# Shaping a minibinder to a bacterial enoyl-CoA hydratase/isomerase

The surface covered on this bacterial enoyl-CoA hydratase/isomerase runs across an N-terminal strand and the largely nonpolar helices on either side. An 84-residue minibinder pairs one of its own strands with that strand, rests a helix on one flank and drapes a long loop over the other. All structures and binding effects here are computed, not measured.

Target sequence: MITVIHGNCFGGGLQIALGADIRYATPDARLSIMEVKWGLVPDMGITQTLPGLLAADVAKELTFTGRILSGTEAHDLGLVTGTADDPLSRALDLAHEIAAKSPHAVRAAKQLYDETWSGADPAGALLLESKLQVELIGSPNQLEAVHAGMERREPRFTDPD

Starting binder: HLSFYERLRRFLMRFADKIESVESEPVEDLSEIFPGEPIELPPSLENFPDPILVISTDEETGVVNITGIDPRTGAAVRLRIRLR

This is the structural model for those sequences.
């Protein structure tokens, strides 16, 4: 899932945006982990999203201050994937590029990263890598990807459901 | 198999215990979301069913505005989300 940020993205809004896979912002967007301003902590999945994006000291400084970042600063720190003056157009271009790939492989890769990024179970992560690859090898979309590549044509994928 | 709306709903259900209310309305023209130049949608993206989300927060009310865009059809819905 791809998110686009322009204008303000604060508190719960930012936490929802962090729940997506990829984020684009305008350079002048305003982002904040703002919950401390209201005497609160971020509690909408922040412990599952933020550790993969920011070093702990950066995450603490942003969380303890609630300071507002520009989209450019957010990108420099790793909070967003990129900036663009037209982030919706950038997001649609990325969606087009991803859609040219096997949806089965893309979904398997997403599952792999979503289930393993914490690093809590290295043996389980290695087994999941193997399981997902075994499920992909010889599947209709995997064979199509290989055949289209060898024939130098665009692949025709199906939704694996 | 899953519709655009079901994928959007499943994403938001991850936050359901923090959401007080959701108001929705269709978006007829994507330029209403980004004032300025008209937004051209690509052709249908049959292999990319996931919504593109445009997210903002109203600073005065704290309402989260989410516009979900179906990259396959160009259909869009605006959600106004009040958090607890």
């Amino acid at each position: 899932m791809i998110t686009v940020i322009h204008g303000n993205c604060f508190g719960g809004g930012l936490q929802i945006a962090l729940g997506a896979d990829i984020r684009y912002a305008t350079p002048d967007a305003r982002l904040s982990i703002m919950e401390v301003k209201w005497g609160l902590v971020p509690d909408m999945g922040i412990t599952q999203t933020l550790p993969g994006l920011l070093a702990a000291d950066v995450a603490k400084e942003l969380t303890f201050t609630g300071r507002i970042l520009s989209g450019t600063e957010a990108h420099d720190l790793g909070l967003v994937t990129g900036t663009a003056d037209d982030p919706l157009s950038r997001a649609l271009d990325l969606a087009h590029e991803i859609a040219a790939k096997s949806p089965h492989a893309v979904r398997a890769a997403k599952q792999l990263y979503d289930e393993t990024w914490s690093g809590a179970d290295p043996a389980g992560a290695l087994l999941l890598e193997s399981k997902l690859q075994v499920e992909l090898i010889g599947s209709p979309n995997q064979l199509e990807a290989v055949h289209a590549g060898m024939e130098r044509r665009e692949p025709r994928f199906t939704d694996p459901d | 198999h899953l519709s655009f709306y079901e994928r959007l709903r499943r994403f938001l259900m991850r936050f359901a215990d923090k959401i007080e209310s959701v108001e929705s309305e269709p978006v007829e023209d994507l330029s209403e979301i980004f004032p300025g130049e008209p937004i051209e949608l690509p052709p249908s993206l049959e292999n990319f069913p996931d919504p593109i989300l445009v997210i903002s927060t109203d600073e005065e009310t704290g309402v989260v505005n989410i516009t979900g865009i179906d990259p396959r059809t160009g259909a869009a819905v605006r959600l106004r989300i009040r958090l607890r």

Each mutant is made from, and compared with, the best design so far, called the incumbent.

## 1. Binder positions 34 and 44

What happens to predicted affinity when F34N and S44N enter the binder's long loop? It rises, and this mutant becomes the incumbent.

Phe34 lies against the target's Val4, His6 and Leu88. Asn34 keeps Leu88 and hydrogen-bonds to target Asp86, while Asn44 only grazes target Ala99. A polar amide plausibly suits this acidic edge, though the two mutations share the credit.

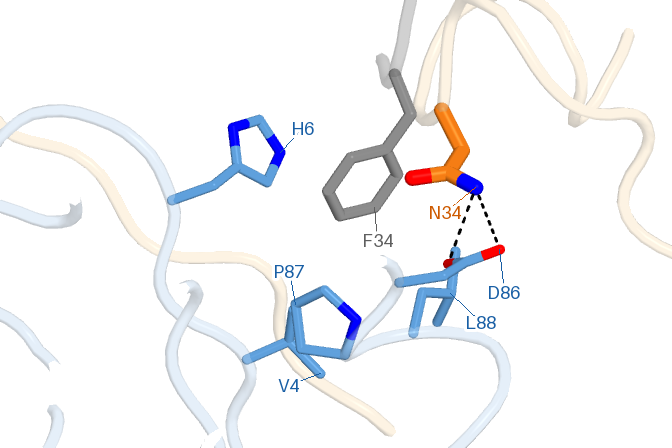
F34N near target Val4, His6, Asp86 and Leu88, with the old side chain gray, the new one orange and target residues blue. Dashes in these pictures mark polar contacts in a single prediction; a bond that most other predictions lack is treated as absent in the text.

## 2. Binder positions 1, 33, 40 and 83

Are H1N, I33S, E40V and L83M together deleterious to binding? Yes, the prediction is weaker, and the incumbent stays.

At the binder's N-terminus, Asn1 keeps target Asp159 but loses the packing and hydrogen bond that His1 makes with Asp161. In the last strand, Met83 retains target Met44 but not Gly12. Loop residues 33 and 40 give up faint contacts. Several small losses may be adding up.

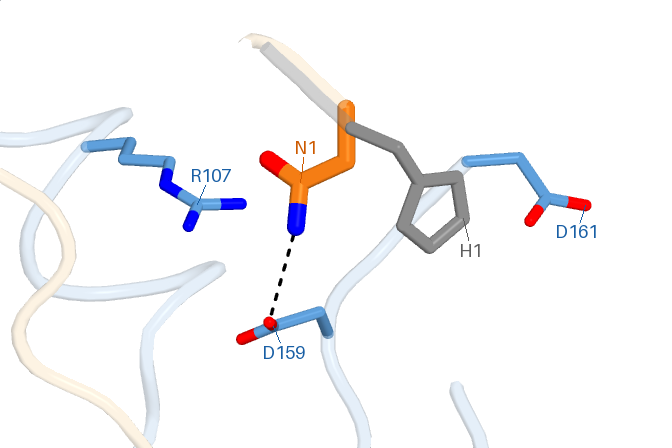
H1N beside target Arg107, Asp159 and Asp161.

## 3. Binder positions 7, 14, 53 and 59

Does the R7N, R14Y, L53I, E59Y mutant improve binding? No, it is a large predicted regression.

Tyr14, in the binder's helix, loses the arginine's hydrogen bond to the backbone of target Gly19. Tyr59 exchanges a salt bridge with target Arg30 for a hydrogen bond to target Lys37. Ile53 preserves the strand contacts, and Asn7 removes a like charge near target Arg107. The two lost polar anchors are the likeliest cost.

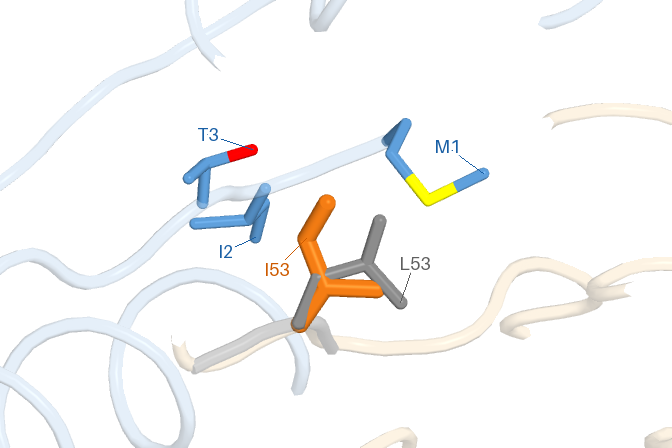
L53I alongside target Met1, Ile2 and Thr3.

## 4. Binder positions 15, 34, 40 and 44

How does affinity respond to F15D, N34D, E40P and N44M? It falls sharply in the prediction.

The helix's Phe15 covers target Ile16 and Met44; Asp15 reaches only Met44 and brings charge to a greasy patch. Asp34 loses the bond to target Asp86, as one might expect between two acids. Pro40 and Met44 of the binder make no lasting contact, and its Lys18 loses a salt bridge to target Asp43.

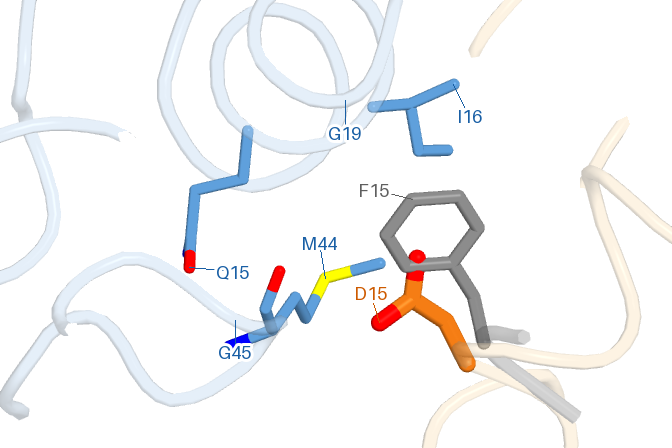
F15D with target Gln15, Ile16, Gly19 and Met44.

## 5. Binder positions 11, 34 and 39

Is the combination F11Q, N34V and I39M harmful? Yes, computed binding is far weaker.

From the helix, Phe11 spans the target's Met1, Ile16, Gly19 and Ala20, whereas Gln11 touches only Met1. A flexible amide is probably a poor cover for that nonpolar patch. Val34 cannot hydrogen-bond to target Asp86, and Met39 shifts from target Leu88 to Ser89 and Leu92.

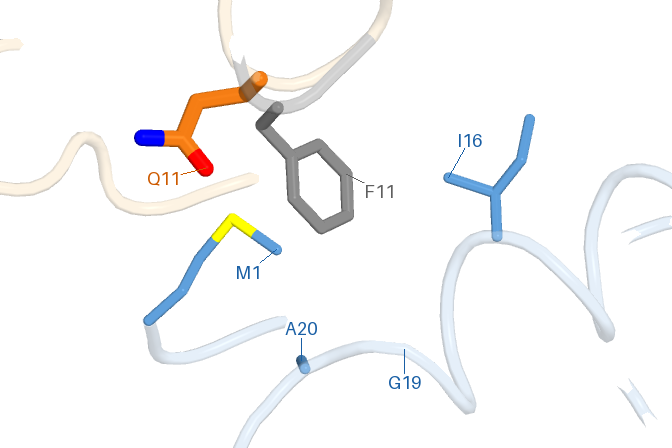
F11Q facing target Met1, Ile16, Gly19 and Ala20.

## 6. Binder positions 40, 45 and 54

Do E40H, L45E and V54P make a better binder? No, they are predicted to make a much worse one.

Val54, in the pairing strand, rests on target Val4 and His6. Pro54 scarcely reaches them, and proline, lacking a backbone NH, tends to disrupt sheets. Glu45 abandons the leucine's place on target Ala95 and His96. A new backbone hydrogen bond between His40 and target His96 evidently cannot compensate.

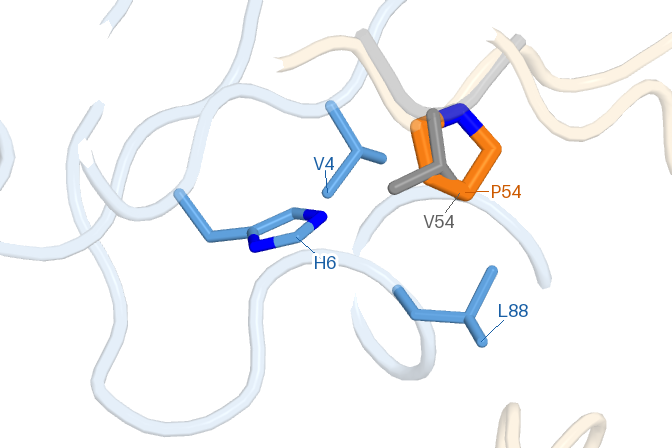
V54P near target Val4, His6 and Leu88.

## 7. Binder positions 7 and 11

What becomes of affinity with R7H and F11Y in the helix? Predicted affinity falls.

His7 removes the like charge near target Arg107 and brushes Met1. Tyr11 still covers target Met1, Gly19 and Ala20, and trades packing on Ile16 for hydrogen bonds to the backbone of Ile16 and Ala20. That looks favorable, but burying a hydroxyl means stripping away its water, which may cost more than the bonds return.

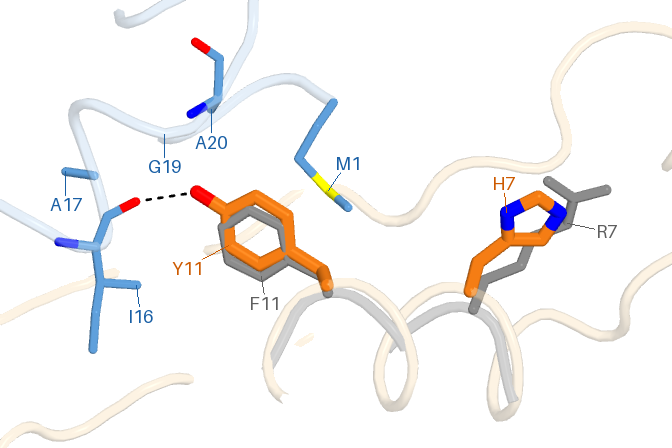
F11Y and R7H with target Met1, Ile16, Gly19 and Ala20.

## 8. Binder positions 11, 48, 64 and 69

Is binding impaired by F11L, F48Y, V64S and I69V? Yes, severely, according to the model.

Leu11 holds none of the phenylalanine's contacts. In the third strand, the smaller Ser64 and Val69 only skim target Gly13 and Leu88, respectively. Tyr48, in the loop, keeps target Ala95 and Ile98 but loses Ile2. Shrinking three nonpolar side chains at once probably leaves the interface underpacked.

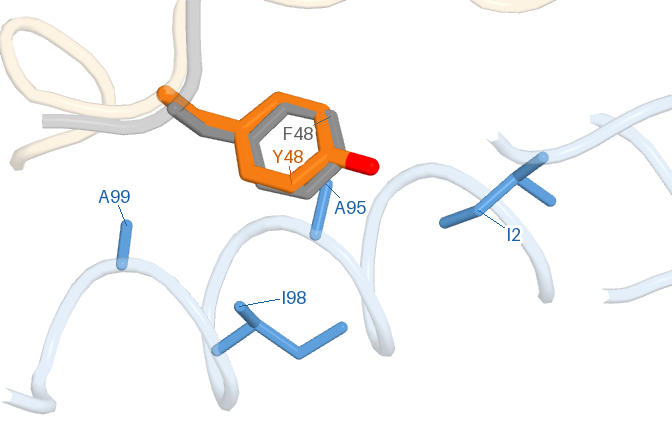
F48Y among target Ile2, Ala95, Ile98 and Ala99.

## 9. Binder positions 4, 10, 45 and 69

Is the F4W, R10L, L45V, I69L mutant an improvement? Yes, predicted binding improves, and it becomes the incumbent.

Val45 sits on target His96 and Ala99, where leucine sat on Ala95 and His96, so this loop contact stays nonpolar. Leu69 keeps target Leu88. Helix positions 4 and 10 have no stable target contact before or after. The contacts offer no clear explanation for the gain.

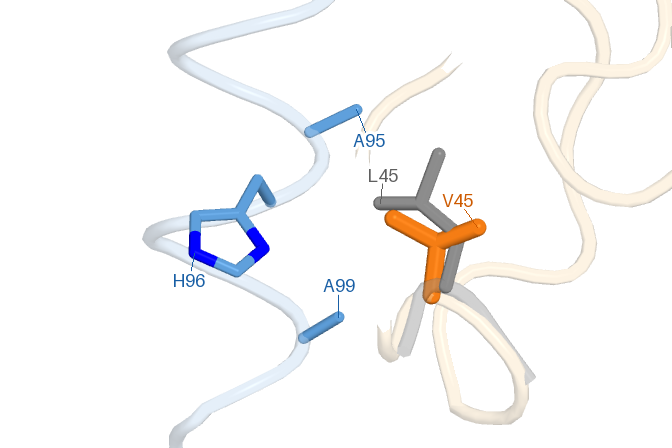
L45V against target Ala95, His96 and Ala99.

## 10. Binder positions 37, 40 and 48

Where does affinity go with the loop mutations E37K, E40I and F48Y? It rises in the prediction, and all three are carried forward.

Glu37 holds a negative charge beside target Asp86. Lys37 reverses that charge and hydrogen-bonds to the backbone of target Asp85, the most plausible source of the gain. Ile40, like the glutamate, just grazes target Leu92. Tyr48 this time keeps target Ile2, Ala95 and Ile98, so F48Y may have been a bystander in mutant 8.

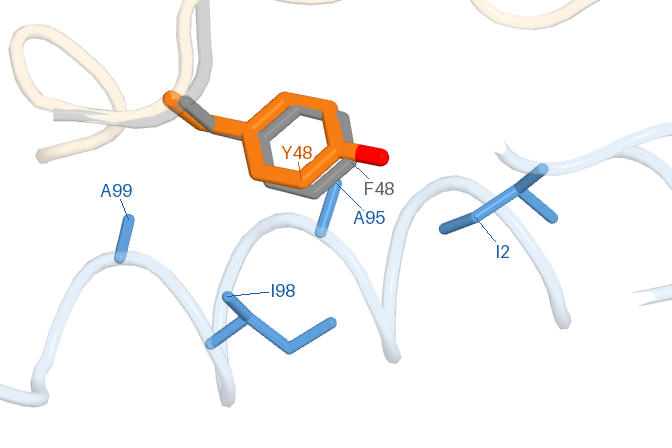
F48Y beside target Ile2, Ala95, Ile98 and Ala99.

## 11. Binder positions 53, 57 and 64

Are L53M, T57L and V64Y deleterious? Yes, modelled binding drops steeply.

Met53 keeps the strand pairing and adds target Ile16. At the strand's end, Leu57 loses the threonine's packing on target Cys9 and Phe10 and its hydrogen bond to the Phe10 backbone. Tyr64 now bonds to that backbone, but two larger side chains may crowd this corner. The binder's Arg14 and Lys18 also lose packing.

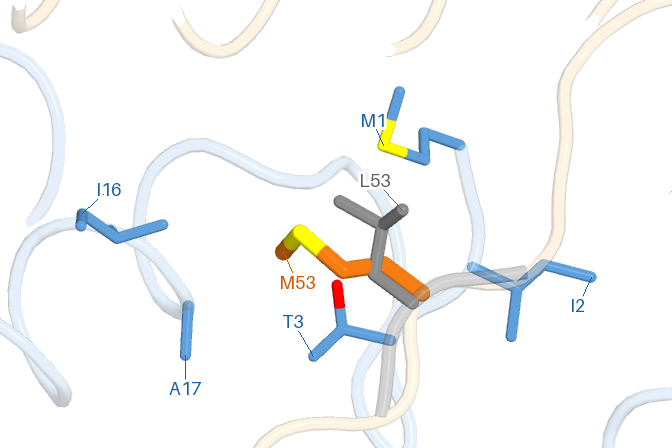
L53M with target Met1, Thr3, Ile16 and Ala17.

## 12. Binder positions 40, 41, 53 and 55

Does binding benefit from I40V, L41E, L53E and I55Q? No, the prediction is far worse, and the mutant cannot be placed reliably on the target.

Its contacts are therefore unknown. In the incumbent, Leu53 lies on target Met1 and Thr3, and Ile55 on Thr3 and Ala17, while residues 40 and 41 only brush target Leu92. Making the pairing strand's nonpolar face polar is the probable culprit.

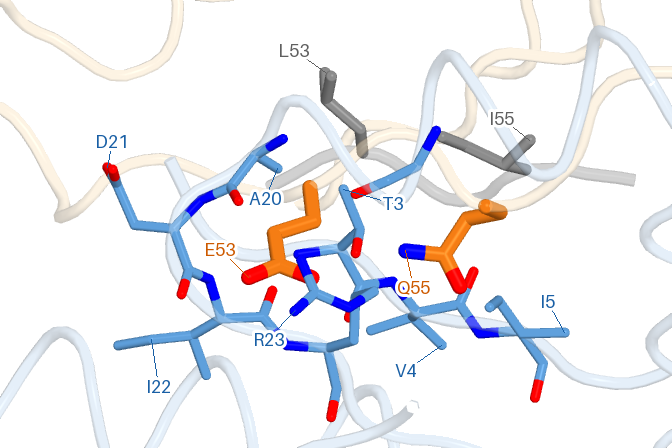
I55Q and L53E, laid onto the incumbent's pose, near target Thr3, Val4, Ile5 and Ala17.

## 13. Binder positions 11 and 33

What do F11W and I33S do to affinity? Computed affinity falls a long way.

Trp11 touches the same target residues as phenylalanine, but its bulk may displace the helix, since Arg14 stops packing on target Gly19. Ser33 loses a backbone hydrogen bond to target His6, and Lys37 loses its bond to target Asp85. I33S also appears in the weaker mutant 2, so either mutation could be responsible.

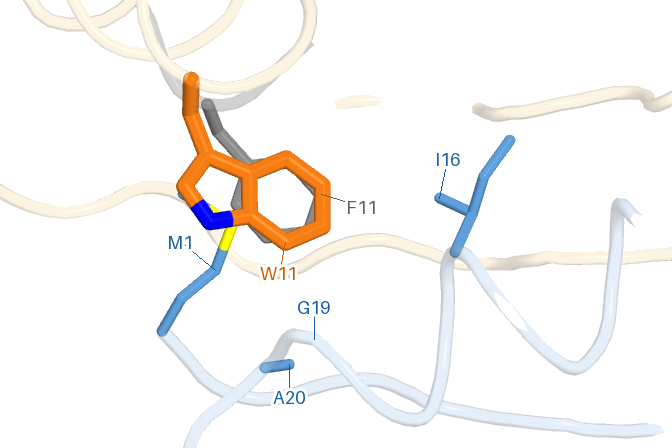
F11W over target Met1, Ile16, Gly19 and Ala20.

## 14. Binder positions 42, 52 and 56

Do P42S, I52V and S56Q damage binding? Yes, heavily, in the prediction.

Ser42 hydrogen-bonds to target His96 but gives up the proline's contact with Leu92, and neighboring Pro43 loses its hold on His96. In the pairing strand, the shorter Val52 keeps target Ala91 but also loses Leu92. Gln56 gains a hydrogen bond to target His6. The new polar bonds seem a poor exchange for nonpolar packing and a rigid proline.

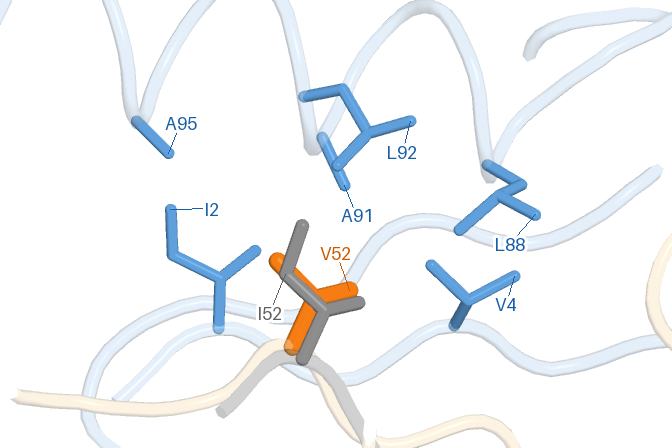
I52V near target Ile2, Val4, Ala91 and Leu92.

## 15. Binder positions 44, 47 and 48

Does the N44Q, N47I, Y48I mutant represent an advance? No, it is a major predicted setback.

Ile48 leaves the pocket of target Ile2, Ala95 and Ile98, suggesting that a short branched chain cannot stand in for the ring. Ile47 keeps target Pro103 but loses a hydrogen bond to the Phe157 backbone. Gln44 makes no lasting contact, and Val45 comes away from the target helix too.

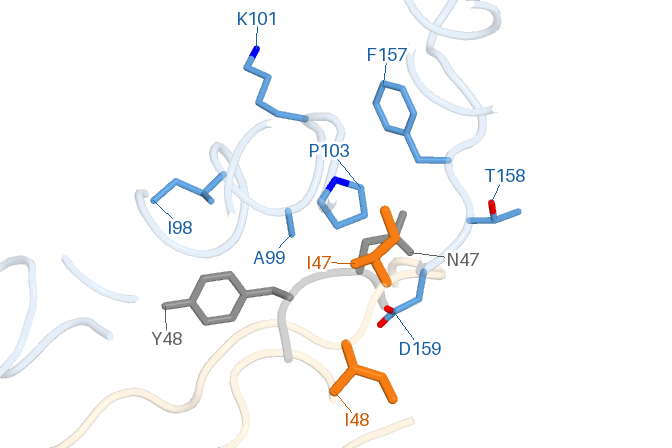
N47I and Y48I with target Ile98, Pro103, Phe157 and Asp159.

## 16. Binder positions 34, 48 and 69

How is affinity affected by N34F, Y48L and L69V? It is predicted to fall greatly.

The restored Phe34 covers target Val4, His6, Pro87 and Leu88 but forfeits the bond to Asp86. Leu48 loses the pocket, as isoleucine did, and Val69 again falls short of target Leu88. Extra packing at position 34 apparently cannot offset these losses.

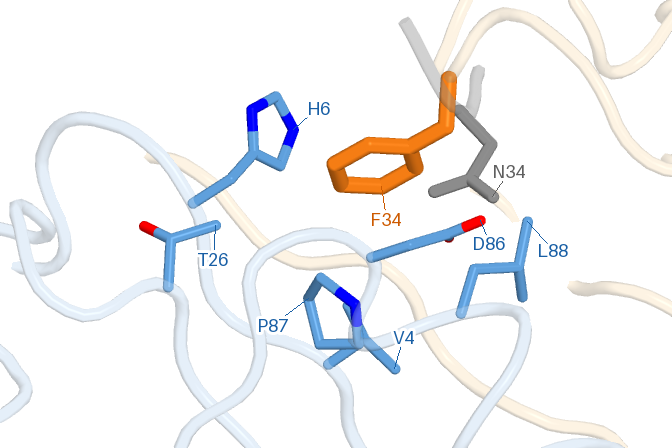
N34F among target Val4, His6, Asp86, Pro87 and Leu88.

## What the target asks of a binder

The overall best is mutant 10, predicted to bind far better than the start, with a confidently modelled interface. It carries F4W, R10L, F34N, E37K, E40I, S44N, L45V, F48Y and I69L.

Final binder: HLSWYERLRLFLMRFADKIESVESEPVEDLSEINPGKPIILPPNVENYPDPILVISTDEETGVVNITGLDPRTGAAVRLRIRLR

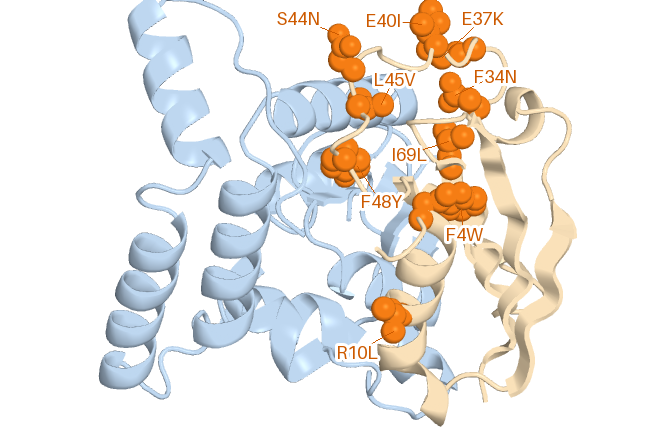
The final complex, with the target pale blue, the binder pale orange and side chains that differ from the start as orange spheres.

No mutation is tested alone, so these preferences are inferences. The predictions favor a binder strand paired with target Ile2, Val4 and Asn8, nonpolar from positions 52 to 55 and ending in Thr57. They favor Phe11 and Phe15 over the patch around target Ile16. Along the target helix from Leu88 to Ala99, they favor Pro42, a nonpolar residue at 45, an aromatic ring at 48, and leucine or isoleucine at 69.

Around the rim, they favor matched polar partners: the binder's Asn34 and Lys37 by target Asp85 and Asp86, Arg14 at the Gly19 backbone, Lys18 at Asp43, and Glu59 at Arg30. They disfavor acids beside target Asp86, proline or polar replacements on the pairing strand's nonpolar stretch, smaller side chains at packed positions, and new hydrogen bonds bought at the expense of nonpolar packing in the core.